Q: What surface of the replication terminator protein from Bacilli does this minibinder cover?

Target sequence: MPNMIDLTDFAGGAVTERFNQELQKALENIADPNTDPKKSRTVTVKVTLKADENRDIADVDITTSSSLVAAKPVLTKILMDRDGKGNVVGAELKSGNKGQTYINEKDQVADDTGKVIDLRASATK

Starting binder: DDDDDLEITAELTVTITDDQVNIDITSQNGDFVRSVTLDFNRDDPPNYPVILDFDDDGDPIIVEFDFDDDIFDPDPLLSFLNYALQQELEYLLQ

The two are predicted to dock like this:
Amino acid sequence: MPNMIDLTDFAGGAVTERFNQELQKALENIADPNTDPKKSRTVTVKVTLKADENRDIADVDITTSSSLVAAKPVLTKILMDRDGKGNVVGAELKSGNKGQTYINEKDQVADDTGKVIDLRASATK
Amino acid sequence: DDDDDLEITAELTVTITDDQVNIDITSQNGDFVRSVTLDFNRDDPPNYPVILDFDDDGDPIIVEFDFDDDIFDPDPLLSFLNYALQQELEYLLQ
Repeated sequence: MPNMIDLTDFAGGAVTERFNQELQKALENIADPNTDPKKSRTVTVKVTLKADENRDIADVDITTSSSLVAAKPVLTKILMDRDGKGNVVGAELKSGNKGQTYINEKDQVADDTGKVIDLRASATK
Repeated sequence: DDDDDLEITAELTVTITDDQVNIDITSQNGDFVRSVTLDFNRDDPPNYPVILDFDDDGDPIIVEFDFDDDIFDPDPLLSFLNYALQQELEYLLQ
């Protein structure tokens, strides 16, 4: 027998669009390296029909939702100190190792917190 | 009042992990339950058709995952959910 209901046509395709949107979110979430790949992502479409007492008209409620995995905690280290003016300062450890310099994305020498080392400027400050 | 007798619910759930895609369709009363599990590898995802079930005419309900093209056609899944809903509706209206 042919189907009496065609969810793909409901609300001018709004059900399909919403399912696609949630499914896209889930696919982007599993592909995101900042999320735990072992945890599940779900996309749910729930259809509820509630018929009237004569069973000749039904209210239709279609809910589309997703359950995604939150990004892994950003775990980093801060080096804390006081500057020469006595202010409390914190800087992220960017080298991965305390005291190790590295070359940043702009080809500049940076200390372990990502501060650019510019010895020419230090004499004027 | 018999609101429970006048209400039907069907639910489609797609569950994705790093090694599986699971597709579940259930009805409120459990009269229709279908579950299909596909191997999945997010570094090398499969690109092949999978038969979820068969419709009333005996034709296969097929889903094709193509993660490389970011194309995932939900119509076969919604048709599968529609089939489950039809079964519950026929029960309600008998």

A: The binder's first strand pairs with the exposed edge of a target strand, R41 to A51. Its second helix covers an adjoining hydrophobic surface that includes target I5, L7 and F19. All structures and binding outcomes here are computational predictions, not assay results.

Q: What does L6Y+E7W+P74A do in the opening round?

A: It is predicted to be neutral. Just before the binder strand, Y6 keeps the backbone hydrogen bond to target A51 but loses leucine's packing, while W7 shifts from target T48 to K50. Helical A74 still touches target F19. The starting binder remains the working design.

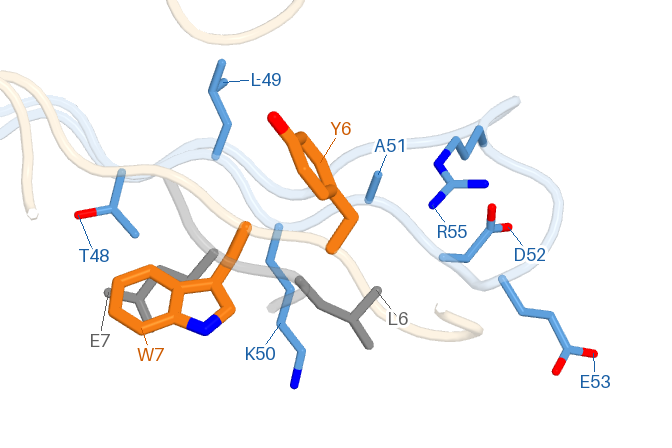
L6Y and E7W near target T48, K50, A51 and R55, with old side chains gray, new ones orange and target residues blue. These views use one predicted model apiece and draw its polar contacts as dashes; the text goes by what most predictions agree on, which may be fewer bonds.

Q: And E7D+A10F+D56S?

A: Predicted binding is unchanged, so these are dropped. The shorter D7 loses packing against target T48, and loop residue 56 has little contact either way. F10 keeps alanine's backbone bond to target V47, an interaction that needs no particular side chain.

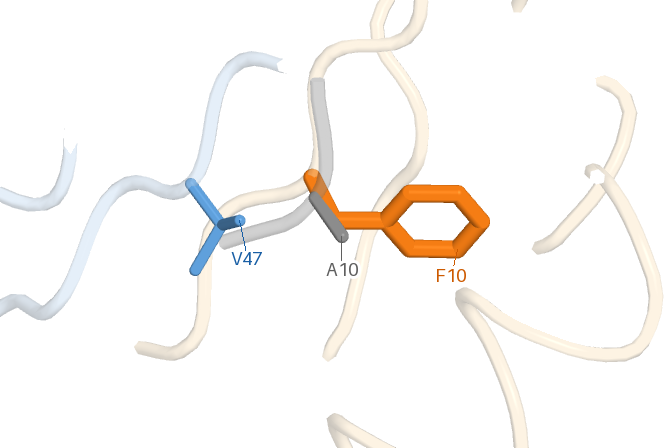
A10F beside target V47.

Q: How does D5E+T13V+P76I fare?

A: It is predicted to improve binding and becomes the working design. On the strand, V13 trades a hydrogen bond to target T44 for packing, plausibly against the threonine's methyl group. E5 only grazes target R55, and helical I76 has no lasting contact. No single replacement can take the credit.

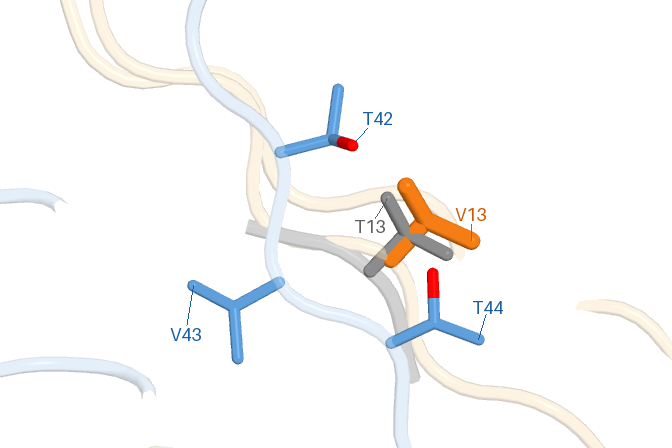
T13V opposite target T42, V43 and T44.

Q: What about T9D+T15S+Q86N?

A: The set is predicted to be harmless but is not kept. Along the strand, D9 exchanges packing on target K46 for a hydrogen bond to T48, and S15 loses most contact with target T42. Helical N86 bonds to the backbone of target M4 and I5.

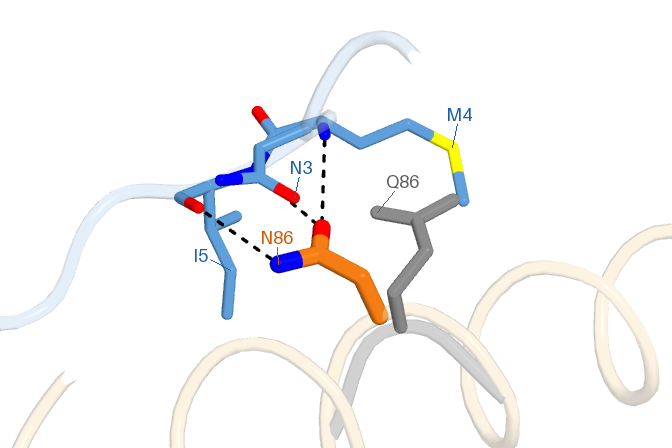
Q86N beside target N3, M4 and I5.

Q: What happens with L6N+D75R+N82S?

A: Predicted binding holds level, and the working design stays. N6 hydrogen-bonds to target R55, where leucine packed. In the helix, R75 loses the bond to target T16, but S82, still small and polar, preserves the one to target L7's backbone.

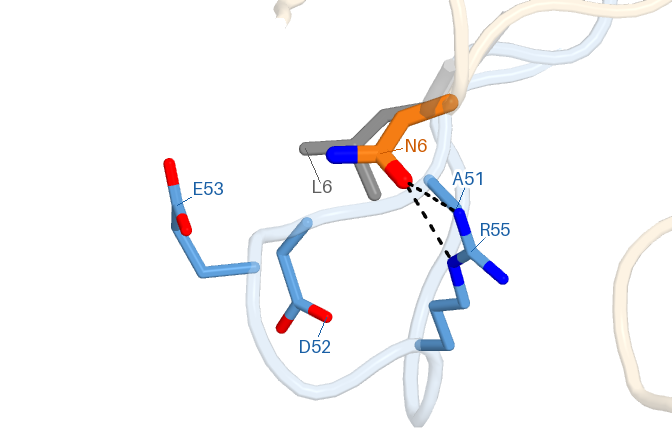
L6N near target A51, E53 and R55.

Q: And D75Q+L77Y, both in the helix?

A: They are predicted to be neutral and are left behind. Q75 stays against target T8 without bonding to T16, again suggesting that bond is dispensable. Y77 meets target F19 just as leucine does.

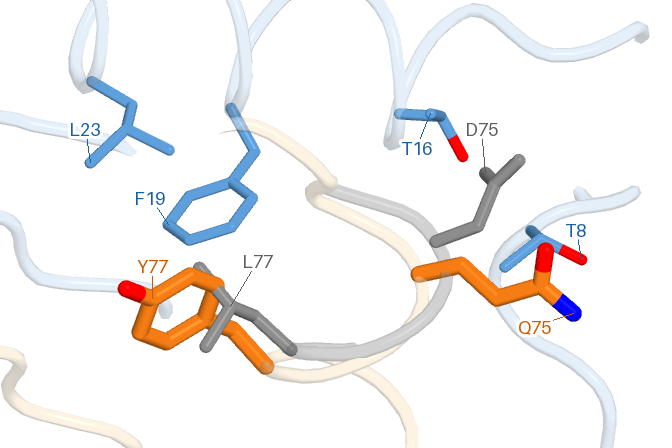
L77Y and D75Q near target T8, T16, F19 and L23.

Q: What comes of T17F+L81F+Q94K?

A: No change in binding is predicted, and none is adopted. F17, just past the strand, still rests on target S40, and terminal K94 remains peripheral. Helical F81 touches the same target L7, V45 and V47 as leucine, so this hydrophobic patch seems to accommodate a ring.

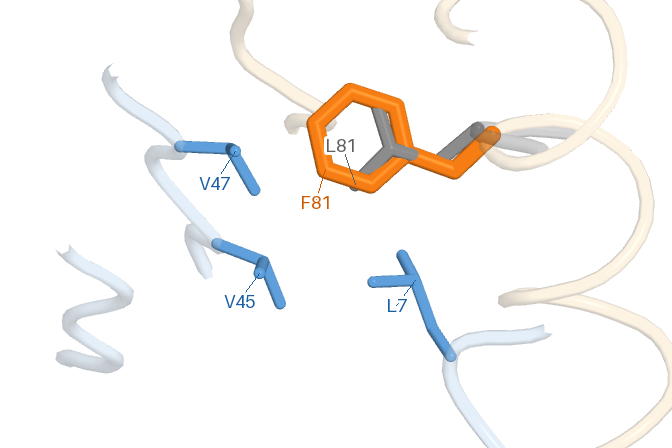
L81F against target L7, V45 and V47.

Q: How about F72Y+Q87E?

A: The pair is predicted to be harmless, leaving the working design as it is. Loop residue 72 keeps an aromatic ring against target L23 and L27, and helical residue 87 has no steady target contact in either form.

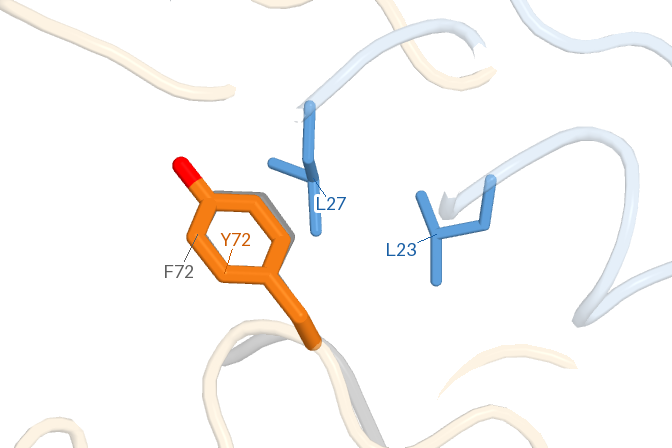
F72Y beside target L23 and L27.

Q: What does E5S+D18N+L77M do?

A: It is predicted to be neutral and is set aside. S5 loses a marginal contact with target R55. Uncharged N18 gives up the loop's salt bridge to target K38 but keeps its backbone bond to P37. Flexible M77 reaches target L23 as well as F19, perhaps compensating.

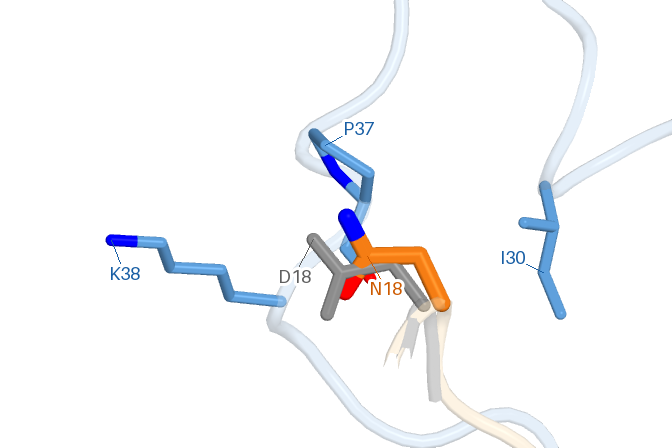
D18N near target I30, P37 and K38.

Q: And E5Q+D75E+L78M?

A: Predicted binding is about the same, so nothing carries forward. Q5 is clear of the target, and E75 loses the T16 bond. In the helix, M78 trades target T16 for L7 while keeping F19 and V45, one hydrophobic side chain apparently standing in for another.

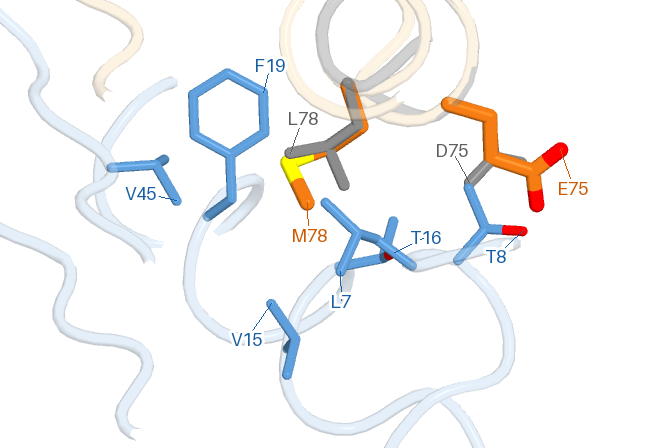
L78M and D75E near target L7, T8, T16, F19 and V45.

Q: What about V13L+I16L on the strand?

A: This is predicted to be beneficial, and both join the working design. L13 packs against target T42 instead of T44. L16 keeps the backbone bond to target R41 and adds packing on L27 and I30, which leucine's shape may reach more easily. Binder D19 also gains a salt bridge to target K38.

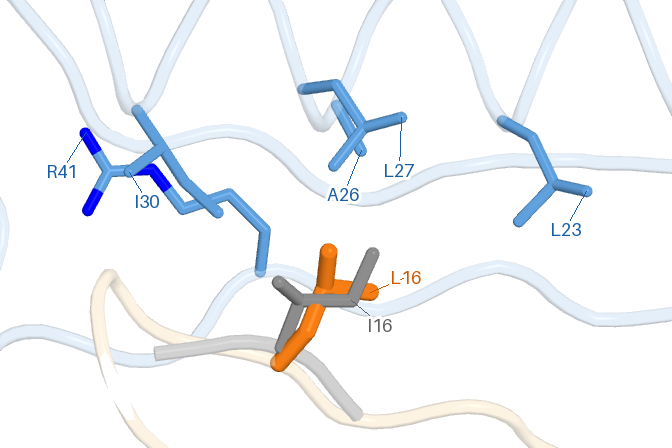
I16L near target L23, L27, I30 and R41.

Q: How does L12M+V14A+L89K fare?

A: It is predicted to bind far worse and is discarded. M12 adds packing on target V45, and A14 keeps its backbone bond to V43, but binder L16 loses target L27 and I30. Helical K89 bonds to target N3's backbone and loses L49. Likely costs are a charge beside hydrophobic target I5 and alanine's weaker preference for strands.

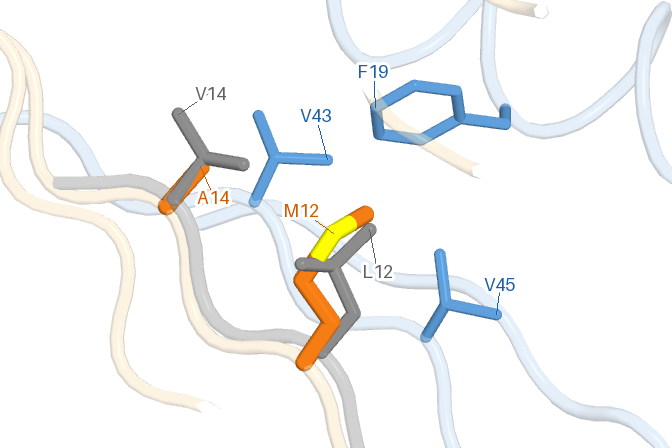
L12M and V14A beside target F19, V43 and V45.

Q: And L16V+L89Y?

A: They are predicted to impair binding, so neither is kept. The shorter V16 holds target I30 but loses L27. Y89 packs on target M4 and I5 and, like lysine, loses L49. That site may prefer a compact aliphatic side chain, though either replacement could be responsible.

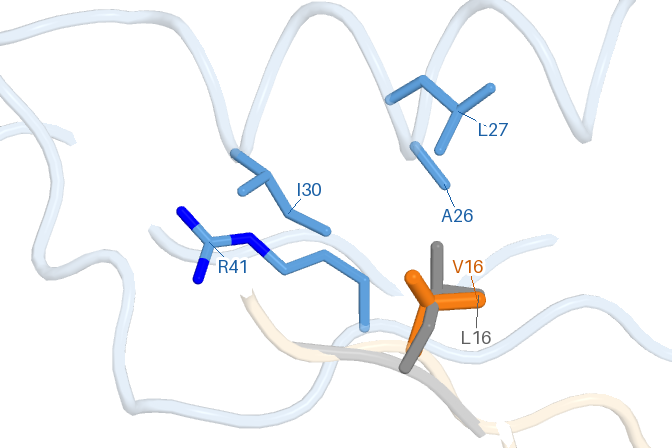
L16V near target A26, L27, I30 and R41.

Q: What happens with L12M+N29R+L89I?

A: The trio is predicted to be helpful and becomes the working design. M12 retains leucine's contacts with target F19 and V45, I89 retains target I5 and L49, and R29, on the second strand, makes no steady contact. Binder Y83 gains packing on target M4, and binder L92 and L93 on R55, while binder L16 loses its packing. These shifts do not clearly explain the gain, but L12M alone seems unlikely to have caused the earlier large drop.

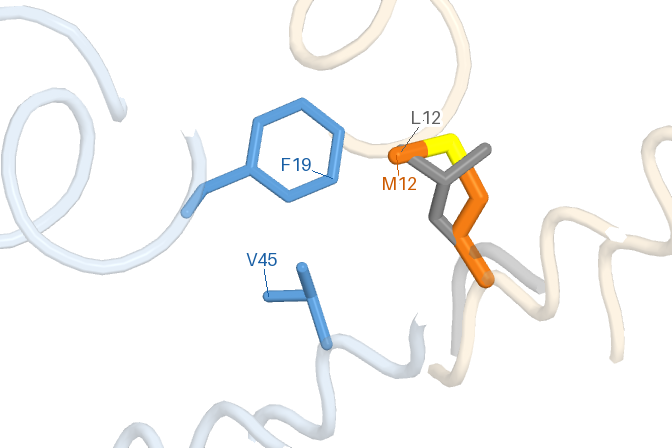
L12M beside target F19 and V45.

Q: What about L81M+Y83E+L92E in the helix?

A: The set is predicted to be deleterious and is dropped. M81 keeps target L7 and V45 and adds V47, but E83 loses target M4, and E92 largely leaves target R55 despite their opposite charges. Lost packing may be the cost, along with binder D4 approaching the like-charged target E53.

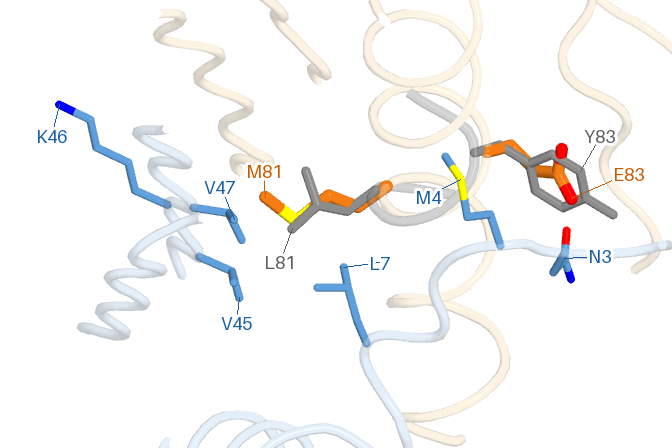
L81M and Y83E near target N3, M4, L7, V45 and V47.

Q: And V14A+N82L?

A: This is predicted to be harmful and is not adopted. A14 still bonds to target V43, but L82 packs on target T16 and F19 in an altered pose. Leucine's side chain cannot make asparagine's hydrogen bonds to the backbone of target I5 and L7, whereas serine kept the L7 bond. That loss may matter, though V14A appears in both of its rounds alongside a predicted drop and could share the blame.

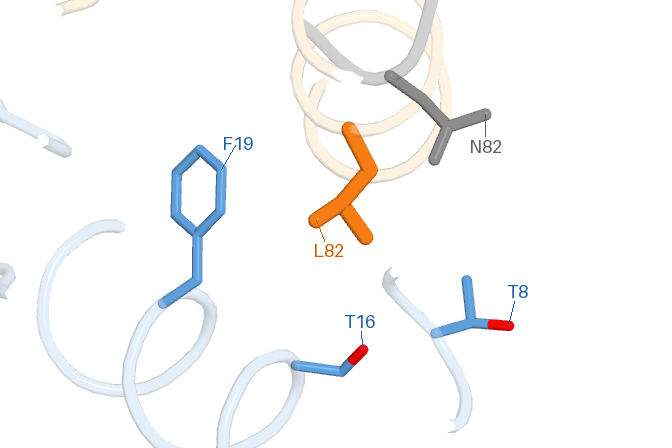
N82L near target T8, T16 and F19, with the old binder laid onto the new pose.

Q: Which design is best overall?

A: The working design carrying D5E+L12M+T13L+I16L+N29R+P76I+L89I. It is predicted to bind far better than the start, with a confidently modelled interface.

Final binder: DDDDELEITAEMLVTLTDDQVNIDITSQRGDFVRSVTLDFNRDDPPNYPVILDFDDDGDPIIVEFDFDDDIFDPDILLSFLNYALQQEIEYLLQ

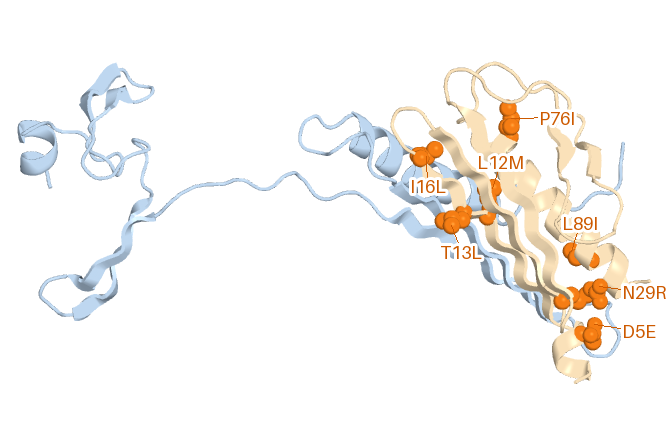
The final complex, with the target pale blue, the binder pale orange and side chains that differ from the start as orange spheres.

Q: What does this target want from a binder?

A: The predictions favor a strand whose even positions, 6 through 16, pair backbone to backbone with target A51 through R41. The best design has hydrophobic side chains at binder 12, 13, 14 and 16, followed by acidic residues near target K38.

Beside that strand, they favor an aromatic ring at binder 72 and a hydrophobic helix face at 77, 78, 81, 85 and 89, covering target I5, L7, F19, V45, V47 and L49. Binder 82 appears to need a small hydrogen-bonding side chain, and 89 leucine or isoleucine. Binder 5, 6, 7 and 75 tolerate variety.

Since the replacements come in groups, the cautions are inferences: avoid shrinking binder 14 or 16, putting leucine at 82, placing lysine or tyrosine at 89, or making 83 and 92 acidic together.